Reading a nanobody's grip on an HMA domain, one mutant at a time

The target is an HMA domain-containing protein from Burkholderiaceae, a small fold of the heavy-metal-associated family, whose members typically bind metal ions through a pair of cysteines. The binder is a nanobody. Both the structures and the binding effects described here were calculated, not measured, and only experiments could confirm them.

Target sequence: MEFQIPDMSCGGCANAITRAVTGLDPEAKLDVDVAVKIVKVASTLPPERVIEVIEAAGFHPSLKR

Starting nanobody: QVQLVESGGGLVQAGGSLRLSCAASGSTSRGNIMGWYRQAPGKQRELVAAILSSGFEGYADSVKGRFTISRDNAKNTVYLQMNSLKPGDTAVYYCNLMELSKEDVFDYWGQGTQVTVSS

Predicted starting complex, target first:
Amino acid sequence: MEFQIPDMSCGGCANAITRAVTGLDPEAKLDVDVAVKIVKVASTLPPERVIEVIEAAGFHPSLKR
Amino acid sequence: QVQLVESGGGLVQAGGSLRLSCAASGSTSRGNIMGWYRQAPGKQRELVAAILSSGFEGYADSVKGRFTISRDNAKNTVYLQMNSLKPGDTAVYYCNLMELSKEDVFDYWGQGTQVTVSS
Repeated sequence: MEFQIPDMSCGGCANAITRAVTGLDPEAKLDVDVAVKIVKVASTLPPERVIEVIEAAGFHPSLKR
Repeated sequence: QVQLVESGGGLVQAGGSLRLSCAASGSTSRGNIMGWYRQAPGKQRELVAAILSSGFEGYADSVKGRFTISRDNAKNTVYLQMNSLKPGDTAVYYCNLMELSKEDVFDYWGQGTQVTVSS
């Protein structure tokens, strides 16, 4: 699953998003691209739960098709 | 600063139940994940259960159906109800609070509470 996160602007953001998602699913794999504002997530979590945890970190993700 | 105080550990026979509690003091209104990790001798610390401030729960496969995490946001306290305990659940259980922000993630840990399950 893939998310667009327009308010991801710094290097620390990648760590914050990764820690937030792996805090719920420690086997999740993430590819965070701060330059294009896209996060790819490989996880058994439903997309809506991934959105909730990224929002809890203060970001505004949207699921890409 | 966040301080975590754990309680409820102990010795129990296989098939028994225990309830762990963890009270957090000094926490903010920021989004956070609270949870329980465990570490058996000679093993790495592993996630047992986590609960997002919204109430969404995550569980390790080894405890699904047996353990239930819950949280009281008003008291800033998380609970772990452990049922159908097995000797393999023996470990030191650590409460964790992960404070989330856009720039960083801060982990807070309790001192650990021993859970021992005898056969």

Residues are numbered sequentially along each chain, so the nanobody numbers do not follow an antibody scheme.

In the predicted starting complex, the nanobody covers two helical stretches of the target and the loops beside them. Ile33 in CDR1 packs against the target's Ala20, Gly23, Leu24 and Val53. In CDR2, Leu52 lies on target Glu52 and Val53, Ser54 hydrogen-bonds to Glu52, and Phe56 covers Leu24, Leu45 and Arg49. Framework residue Leu47 touches Pro26.

CDR3 supplies the rest. Met98 rests on target Arg19, Leu100 sits among Ala20, Ala56 and Ala57, and Val105 packs on Ala16 and Arg19. Two charged residues add salt bridges: Lys102 with target Asp7, and Asp107 with target Arg19. Lys102 also pairs backbone to backbone with Ala57 and lies against Gly58 and Phe59.

Each mutant below is compared with the parent sequence, meaning the best design up to that point.

1. The first mutant carried four CDR3 mutations: M98Q, L100M, S101V and K102L. It is predicted to bind far more weakly than the parent sequence, which stayed unchanged. In the parent, Met98 packed on target Arg19, Leu100 on the alanines at 20, 56 and 57, and Lys102 bridged to Asp7, while Ser101 made only slight contact. The model found no reliable placement for the mutant, so its new contacts are unknown. Loss of the lysine's positive charge opposite Asp7 may have contributed, but the four mutations cannot be separated.

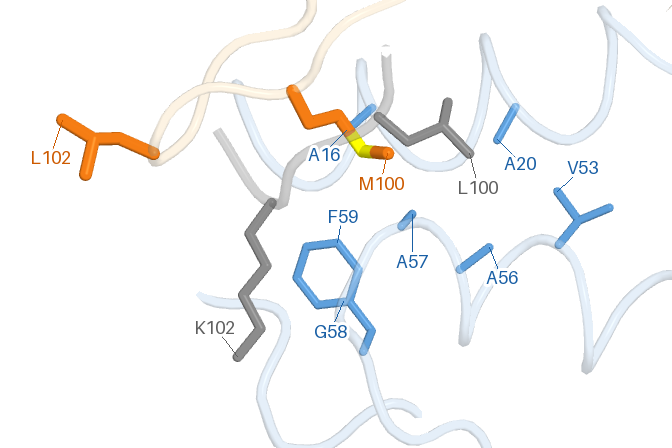
Close-up of L100M and K102L, with the old side chains in gray, the new ones in orange and the target's Ala16, Ala20, Val53, Ala56, Ala57, Gly58 and Phe59 in blue. Each close-up shows one of several predicted models, with close polar atoms joined by dashes; only those that persist from model to model count as bonds in the text.

2. The next mutant combined M98R, L100F, K102T and D104L, again all in CDR3. Together they are computed to be strongly unfavorable, and the parent sequence was kept. Arg98 would place a positive charge near target Arg19, where methionine had packed, and Thr102 cannot replace the lysine's salt bridge with Asp7. Asp104 had only grazed Asn15 and Ala16. Poorly matched charge is a plausible cause, though the mutant's pose was too uncertain to show which change mattered.

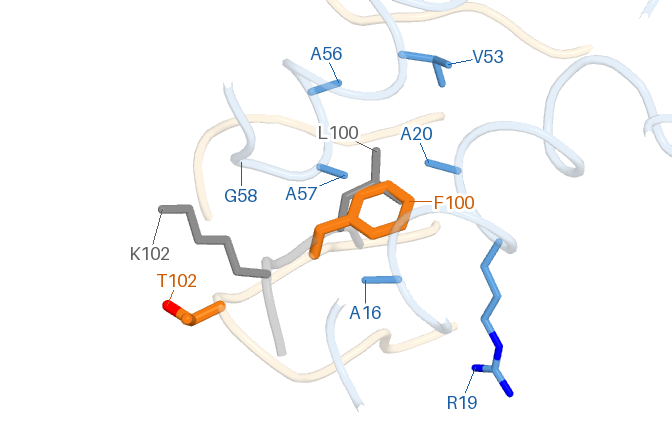
Close-up of L100F and K102T, with the target's Ala16, Arg19, Ala20, Val53, Ala56, Ala57 and Gly58 drawn.

3. This mutant paired one CDR1 mutation, I33P, with three in CDR3: L100Y, K102D and V105L. Binding is predicted to be far weaker, so none of the four was carried forward. Ile33 and Leu100 had both filled greasy parts of the interface, and Val105 had packed on target Ala16 and Arg19. The K102D mutation reverses a charge, setting an acid where the lysine had faced target Asp7, and repulsion there is a likely part of the problem. No trustworthy pose emerged, and the other three changes may share the blame.

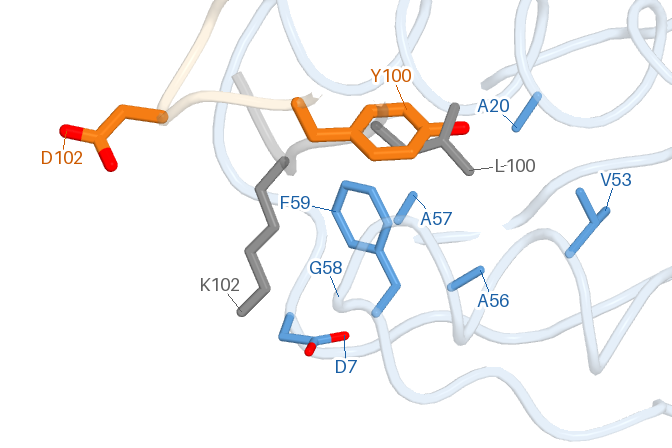
Close-up of L100Y and K102D, the mutant laid onto the earlier design's pose, with the target's Asp7, Ala20, Val53, Ala56, Ala57, Gly58 and Phe59 drawn.

4. L100I and D107E came together in CDR3. The pair is predicted to bind more weakly than the parent sequence, which remained in place. Both are conservative on paper: isoleucine is as greasy as leucine but branched differently, and glutamate keeps aspartate's charge on a longer side chain. In the parent, Leu100 nestled among target Ala20, Ala56 and Ala57, while Asp107 bridged to Arg19. The altered side-chain shapes may fit less well, but the mutant's position was unresolved and the two effects cannot be told apart.

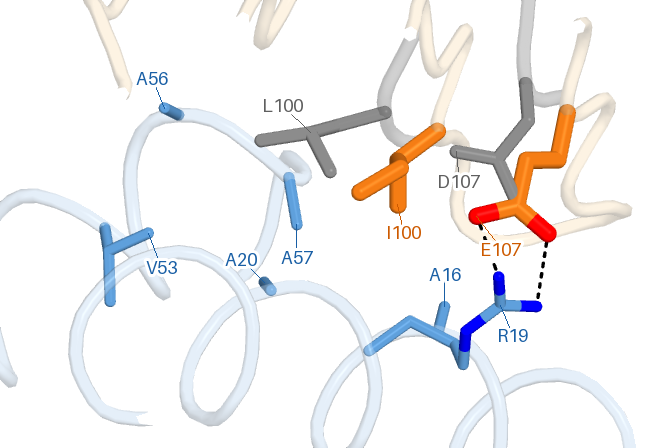
Close-up of L100I and D107E, with the target's Ala16, Arg19, Ala20, Val53, Ala56 and Ala57 drawn.

5. D104E lengthened an acidic side chain in CDR3 by one carbon. On its own, this mutation is computed to be unfavorable, and Asp104 was retained. The aspartate had made only light contact with target Asn15 and Ala16, and the charge is the same in both versions. With no dependable pose for Glu104, the contacts do not explain the loss; the extra length is the one obvious difference.

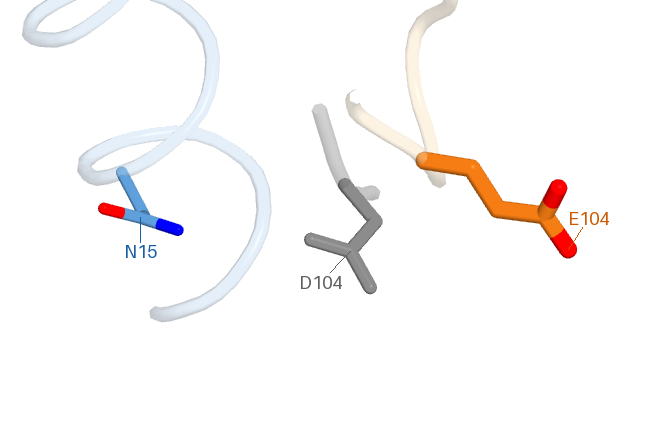
Close-up of D104E, with the target's Asn15 drawn.

6. E103D made the opposite change next door, shortening an acid by one carbon. The mutant is predicted to bind more weakly, and the parent sequence kept Glu103. This CDR3 residue had brushed target Gly12 and little else, so no major contact was there to lose. The prediction gave no firm placement for Asp103, leaving the reason open.

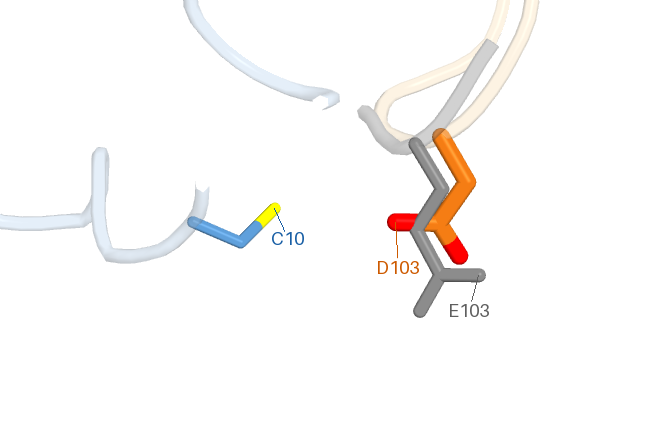
Close-up of E103D, with the target's Cys10 drawn.

7. F56Q replaced an aromatic CDR2 residue with a polar one. The predicted result is weaker binding, and the phenylalanine stayed. Phe56 had covered target Leu24 and Leu45 while also lying against Arg49. Glutamine has no aromatic ring and is a poorer partner for the two leucines, which probably accounts for some of the loss. How Gln56 would actually sit is unclear, because the model did not commit to a pose.

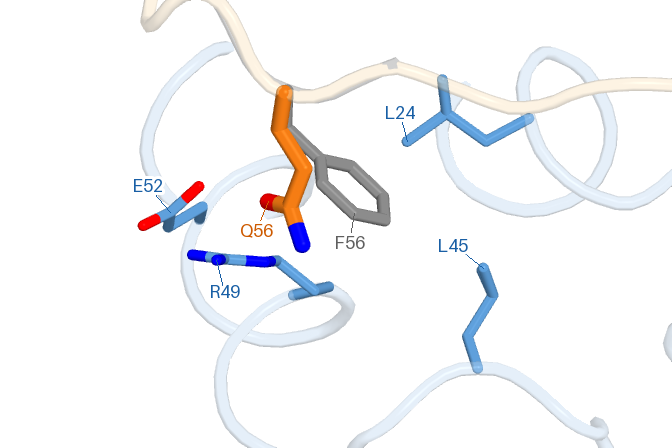
Close-up of F56Q, the mutant laid onto the earlier design's pose, with the target's Leu24, Leu45, Arg49 and Glu52 drawn.

8. T28V exchanged a polar CDR1 residue for a greasy one of similar size. It is computed to be favorable, so Val28 became part of the parent sequence. Neither Thr28 nor Val28 makes a lasting contact with the target. The one recorded change lies elsewhere, where Ile33 no longer packs on target Ala20, and losing a contact hardly explains a gain. The contacts therefore leave this improvement unexplained.

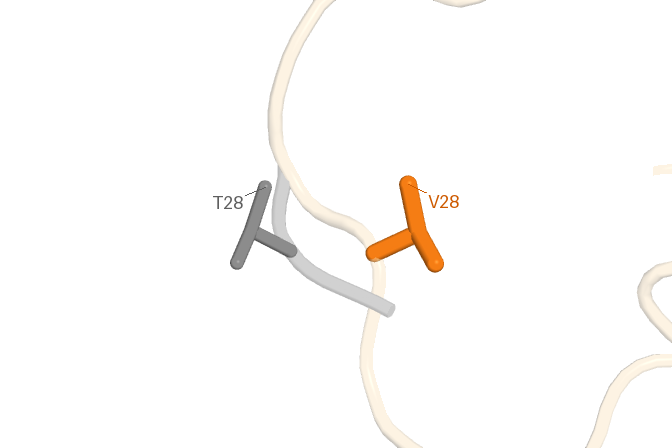
Close-up of T28V, with no target residue near enough to be drawn.

9. I33T put a smaller, more polar residue at the CDR1 position facing the target's helices. The mutant is predicted to bind far more weakly, and Ile33 was kept. In the current parent, that isoleucine packed on target Gly23, Leu24 and Val53. Threonine offers less greasy surface to these neighbors, a likely reason for the drop. Its final contacts could not be read, since the complex was not confidently placed.

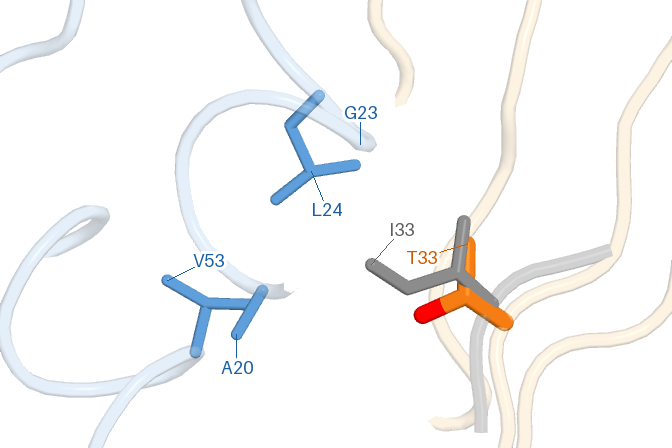
Close-up of I33T, the mutant laid onto the earlier design's pose, with the target's Ala20, Gly23, Leu24 and Val53 drawn.

10. K102F tested a large aromatic side chain in place of the CDR3 lysine, with nothing else altered. This single mutation is computed to be strongly unfavorable, and the lysine remained. Lys102 had joined target Asp7 in a salt bridge, paired with Ala57 through the backbone, and packed on Gly58 and Phe59. Phenylalanine can still offer greasy contact but carries no charge to answer Asp7, which probably matters here. The model gave no clear view of where Phe102 would go.

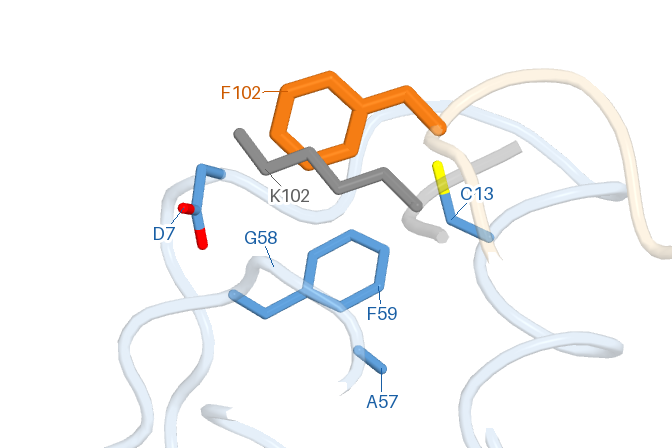
Close-up of K102F, with the target's Asp7, Cys13, Ala57, Gly58 and Phe59 drawn.

11. G58T gave a bare CDR2 position a small side chain with a hydroxyl group. Tighter binding is predicted, and Thr58 joined Val28 in the parent sequence. The nanobody's Gly58 had merely skimmed target Leu24. Thr58 packs on that leucine, and its side chain hydrogen-bonds to the leucine's backbone. These added contacts offer a reasonable explanation for the gain.

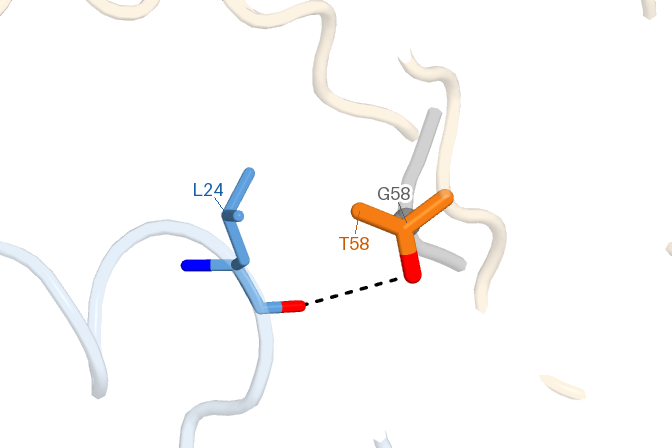
Close-up of G58T, with the target's Leu24 drawn.

12. F56Y added a hydroxyl group to the CDR2 aromatic. Predicted binding is about the same as before, so the parent sequence kept Phe56 for the time being. Tyr56 packs on target Leu24, Leu45 and Arg49, just as phenylalanine did. The shared aromatic ring probably preserves the contact, while the hydroxyl forms no recorded bond with the target.

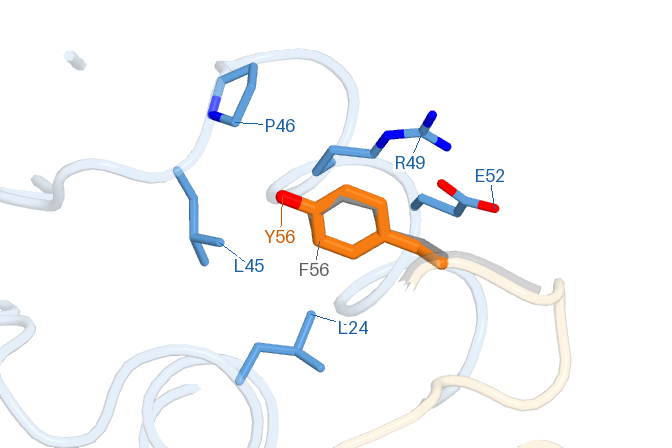
Close-up of F56Y, with the target's Leu24, Leu45, Pro46, Arg49 and Glu52 drawn.

13. F56N in CDR2 was joined by E103R in CDR3. The double mutant is predicted to bind more weakly, and neither mutation was adopted. Here the pose was readable. Asn56 hydrogen-bonds to target Arg49 and Glu52 and still packs on Arg49, but the contacts with Leu24 and Leu45 are gone, as is the bond from the nanobody's Ser54 to Glu52. Arg103 touches the target as lightly as Glu103 did. The new polar bonds may not repay the lost greasy contact, although E103R could also have played a part.

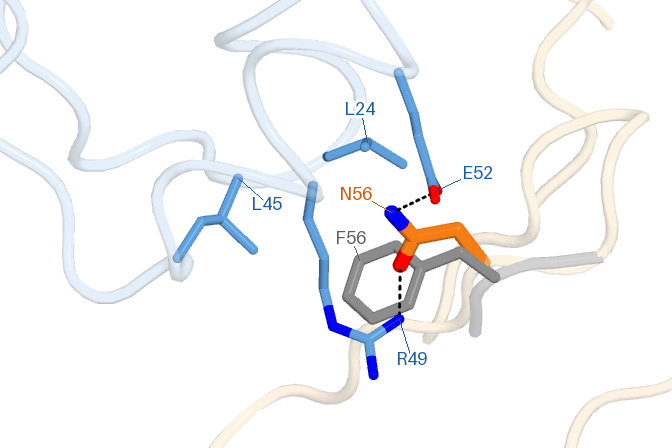
Close-up of F56N, with the target's Leu24, Leu45, Arg49 and Glu52 drawn.

14. E99N and D107E were introduced together in CDR3. The pair is computed to be favorable, and both mutations entered the parent sequence. Glu107 keeps the salt bridge to target Arg19, as expected for a residue of the same charge, while position 99 has no steady contact with the target before or after. Elsewhere, Leu52 gains packing on Leu24, and the backbone of Val105 gains a hydrogen bond to Arg19. Against that, Ile33 loses Val53 and Thr58 loses its bond to the Leu24 backbone. With gains and losses mixed, credit cannot be assigned to either mutation.

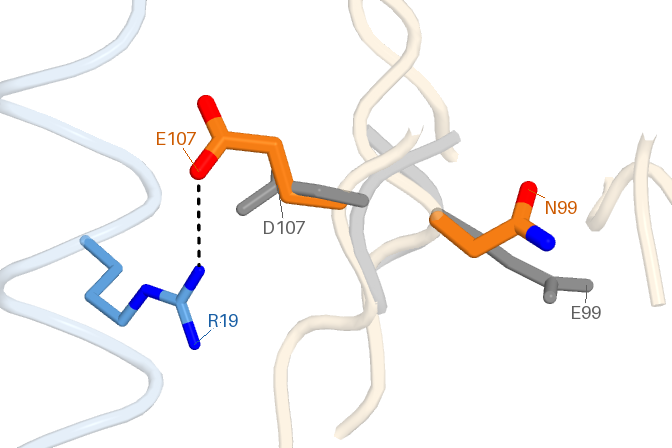
Close-up of E99N and D107E, with the target's Arg19 drawn.

15. M98L swapped one greasy CDR3 side chain for another. The change is predicted to make essentially no difference, and Met98 was retained. Methionine had packed on target Arg19, whereas Leu98 makes only light contact with Arg19 and Gly23, and Leu52 lets go of Leu24. Similar greasy character may be enough at this spot, although the weaker contacts alone would not have suggested a tie.

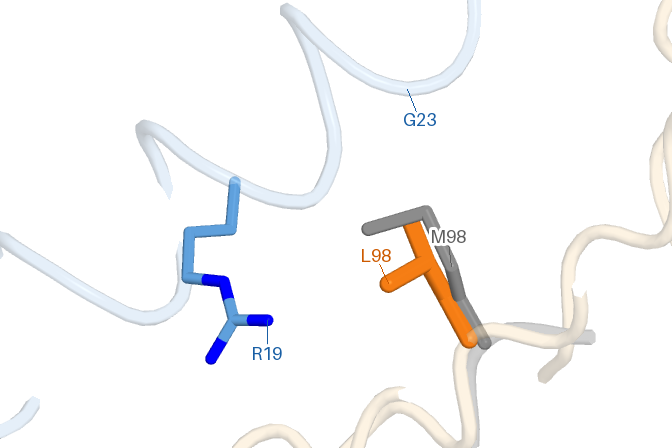
Close-up of M98L, with the target's Arg19 and Gly23 drawn.

16. V105Y placed a bulky aromatic where CDR3 had a compact valine. The mutant is predicted to bind far more weakly, so Val105 stayed. Valine had packed on target Ala16 and Arg19 and formed a backbone hydrogen bond to Arg19. Tyr105 packs on Asn15 and Ala16 instead, losing both interactions with Arg19, and Leu52 also loses its contact with Leu24. The larger side chain probably does not fit in the valine's place.

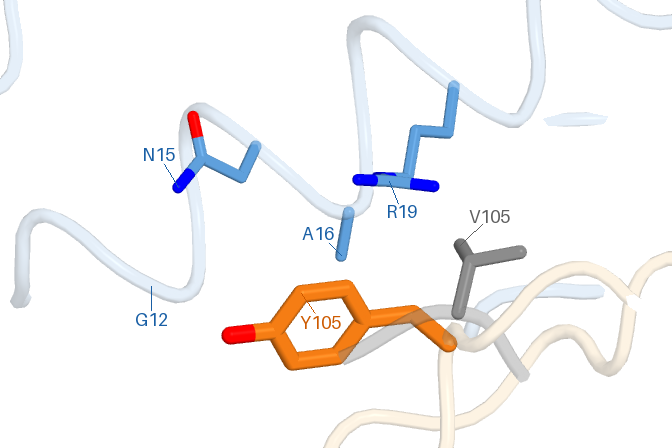
Close-up of V105Y, with the target's Gly12, Asn15, Ala16 and Arg19 drawn.

17. Four mutations arrived together: S54N, F56Y and E57A in CDR2, and F106P in CDR3. As a set they are predicted to bind more tightly, and all four were carried forward. Asn54 keeps the hydrogen bond to target Glu52, and Tyr56 keeps the contacts with Leu24, Leu45 and Arg49. Positions 57 and 106 have no steady target contact in either version. Thr58 regains its hydrogen bond to the Leu24 backbone but no longer packs on that residue, and Leu52 also loses it. These modest shifts do not clearly explain the gain, and F56Y had been neutral alone in an earlier parent.

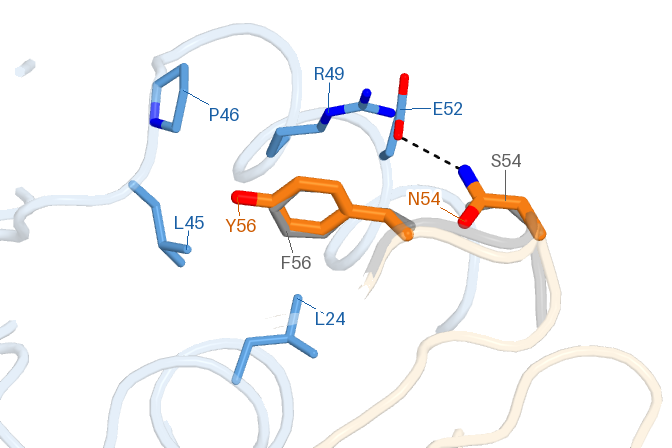
Close-up of S54N and F56Y, with the target's Leu24, Leu45, Pro46, Arg49 and Glu52 drawn.

18. I33V trimmed the CDR1 isoleucine, while L52F enlarged a neighboring greasy residue in CDR2. Much weaker binding is predicted for the pair, and the parent sequence was left alone. Ile33 had packed on target Ala20, Gly23 and Leu24, and Leu52 on Glu52 and Val53. Both replacements remain greasy, so a mismatch in size is the likelier fault. The mutant had no settled pose, and the two effects remain entangled.

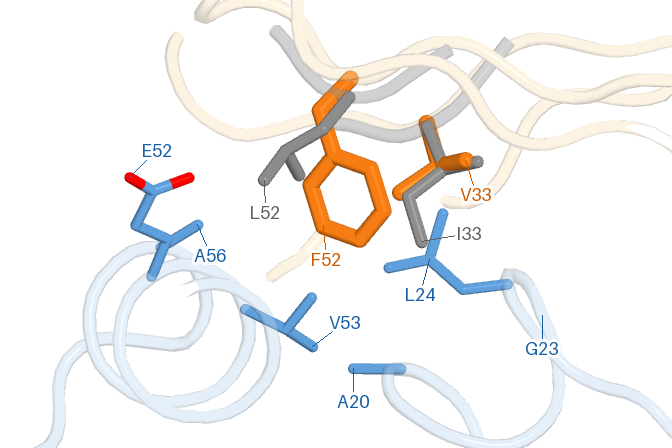
Close-up of I33V and L52F, with the target's Ala20, Gly23, Leu24, Glu52, Val53 and Ala56 drawn.

19. G31Y added a large aromatic side chain to CDR1, where there had been none. This mutation is computed to be strongly unfavorable, and Gly31 was kept. The glycine had just grazed target Ala56, whereas Tyr31 packs on it. An extra contact paired with a large loss shows that contacts alone do not tell the story. The added bulk may disturb the fit, but nothing recorded at the interface demonstrates it.

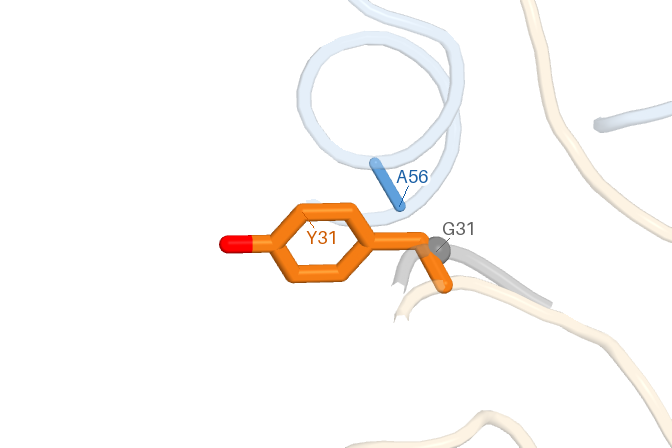
Close-up of G31Y, with the target's Ala56 drawn.

The best design overall is therefore the parent sequence as it stood after the seventeenth mutant. It carries T28V, S54N, F56Y, E57A, G58T, E99N, F106P and D107E, and is predicted to bind far more tightly than the starting nanobody.

Final nanobody: QVQLVESGGGLVQAGGSLRLSCAASGSVSRGNIMGWYRQAPGKQRELVAAILSNGYATYADSVKGRFTISRDNAKNTVYLQMNSLKPGDTAVYYCNLMNLSKEDVPEYWGQGTQVTVSS

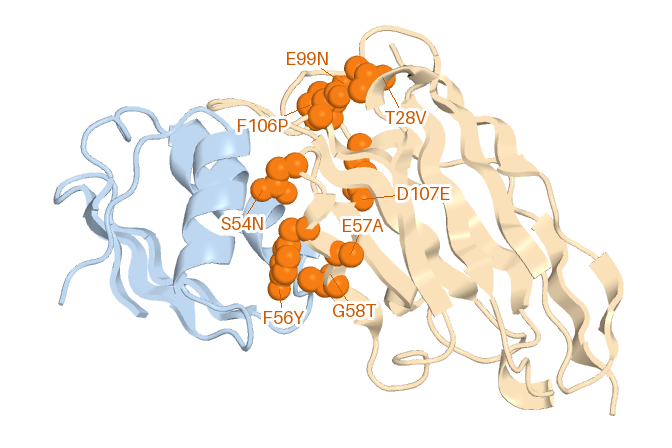
The whole final complex, with the target in pale blue, the nanobody in pale orange and the side chains that differ from the start shown as orange spheres.

What does this target want from a binder? The predictions favor a greasy core edged with well-placed charges. Nanobody positions 33, 52 and 100 carry much of that core, against the target's Ala20, Gly23, Leu24, Val53, Ala56 and Ala57. Isoleucine at 33 looks important, since threonine alone was costly. Leucine at 52 and 100 is the safer choice, though replacements there were only tested alongside other mutations.

At position 56, an aromatic suits target Leu24, Leu45 and Arg49. Phenylalanine and tyrosine were equivalent, glutamine was worse, and asparagine was worse in company with E103R. Threonine at 58 is favored for its reach to Leu24. At 54, serine and asparagine can both bond to Glu52.

Among the charges, Lys102 stands out. Every replacement lacked its positive charge and did much worse, and phenylalanine did so alone. An acid at 107 suits target Arg19, but whether glutamate beats aspartate is unsettled, because its results depended on its companions. Compact valine at 105 is favored over tyrosine. Position 98 accepts methionine or leucine, while glutamine and arginine appeared only in poor combinations.

The predictions also advise against tyrosine at 31, and against assuming that small changes are harmless: D104E and E103D each weakened predicted binding by themselves. Finally, some helpful mutations, T28V above all, never touch the target, so a contact map is a useful guide but an incomplete one.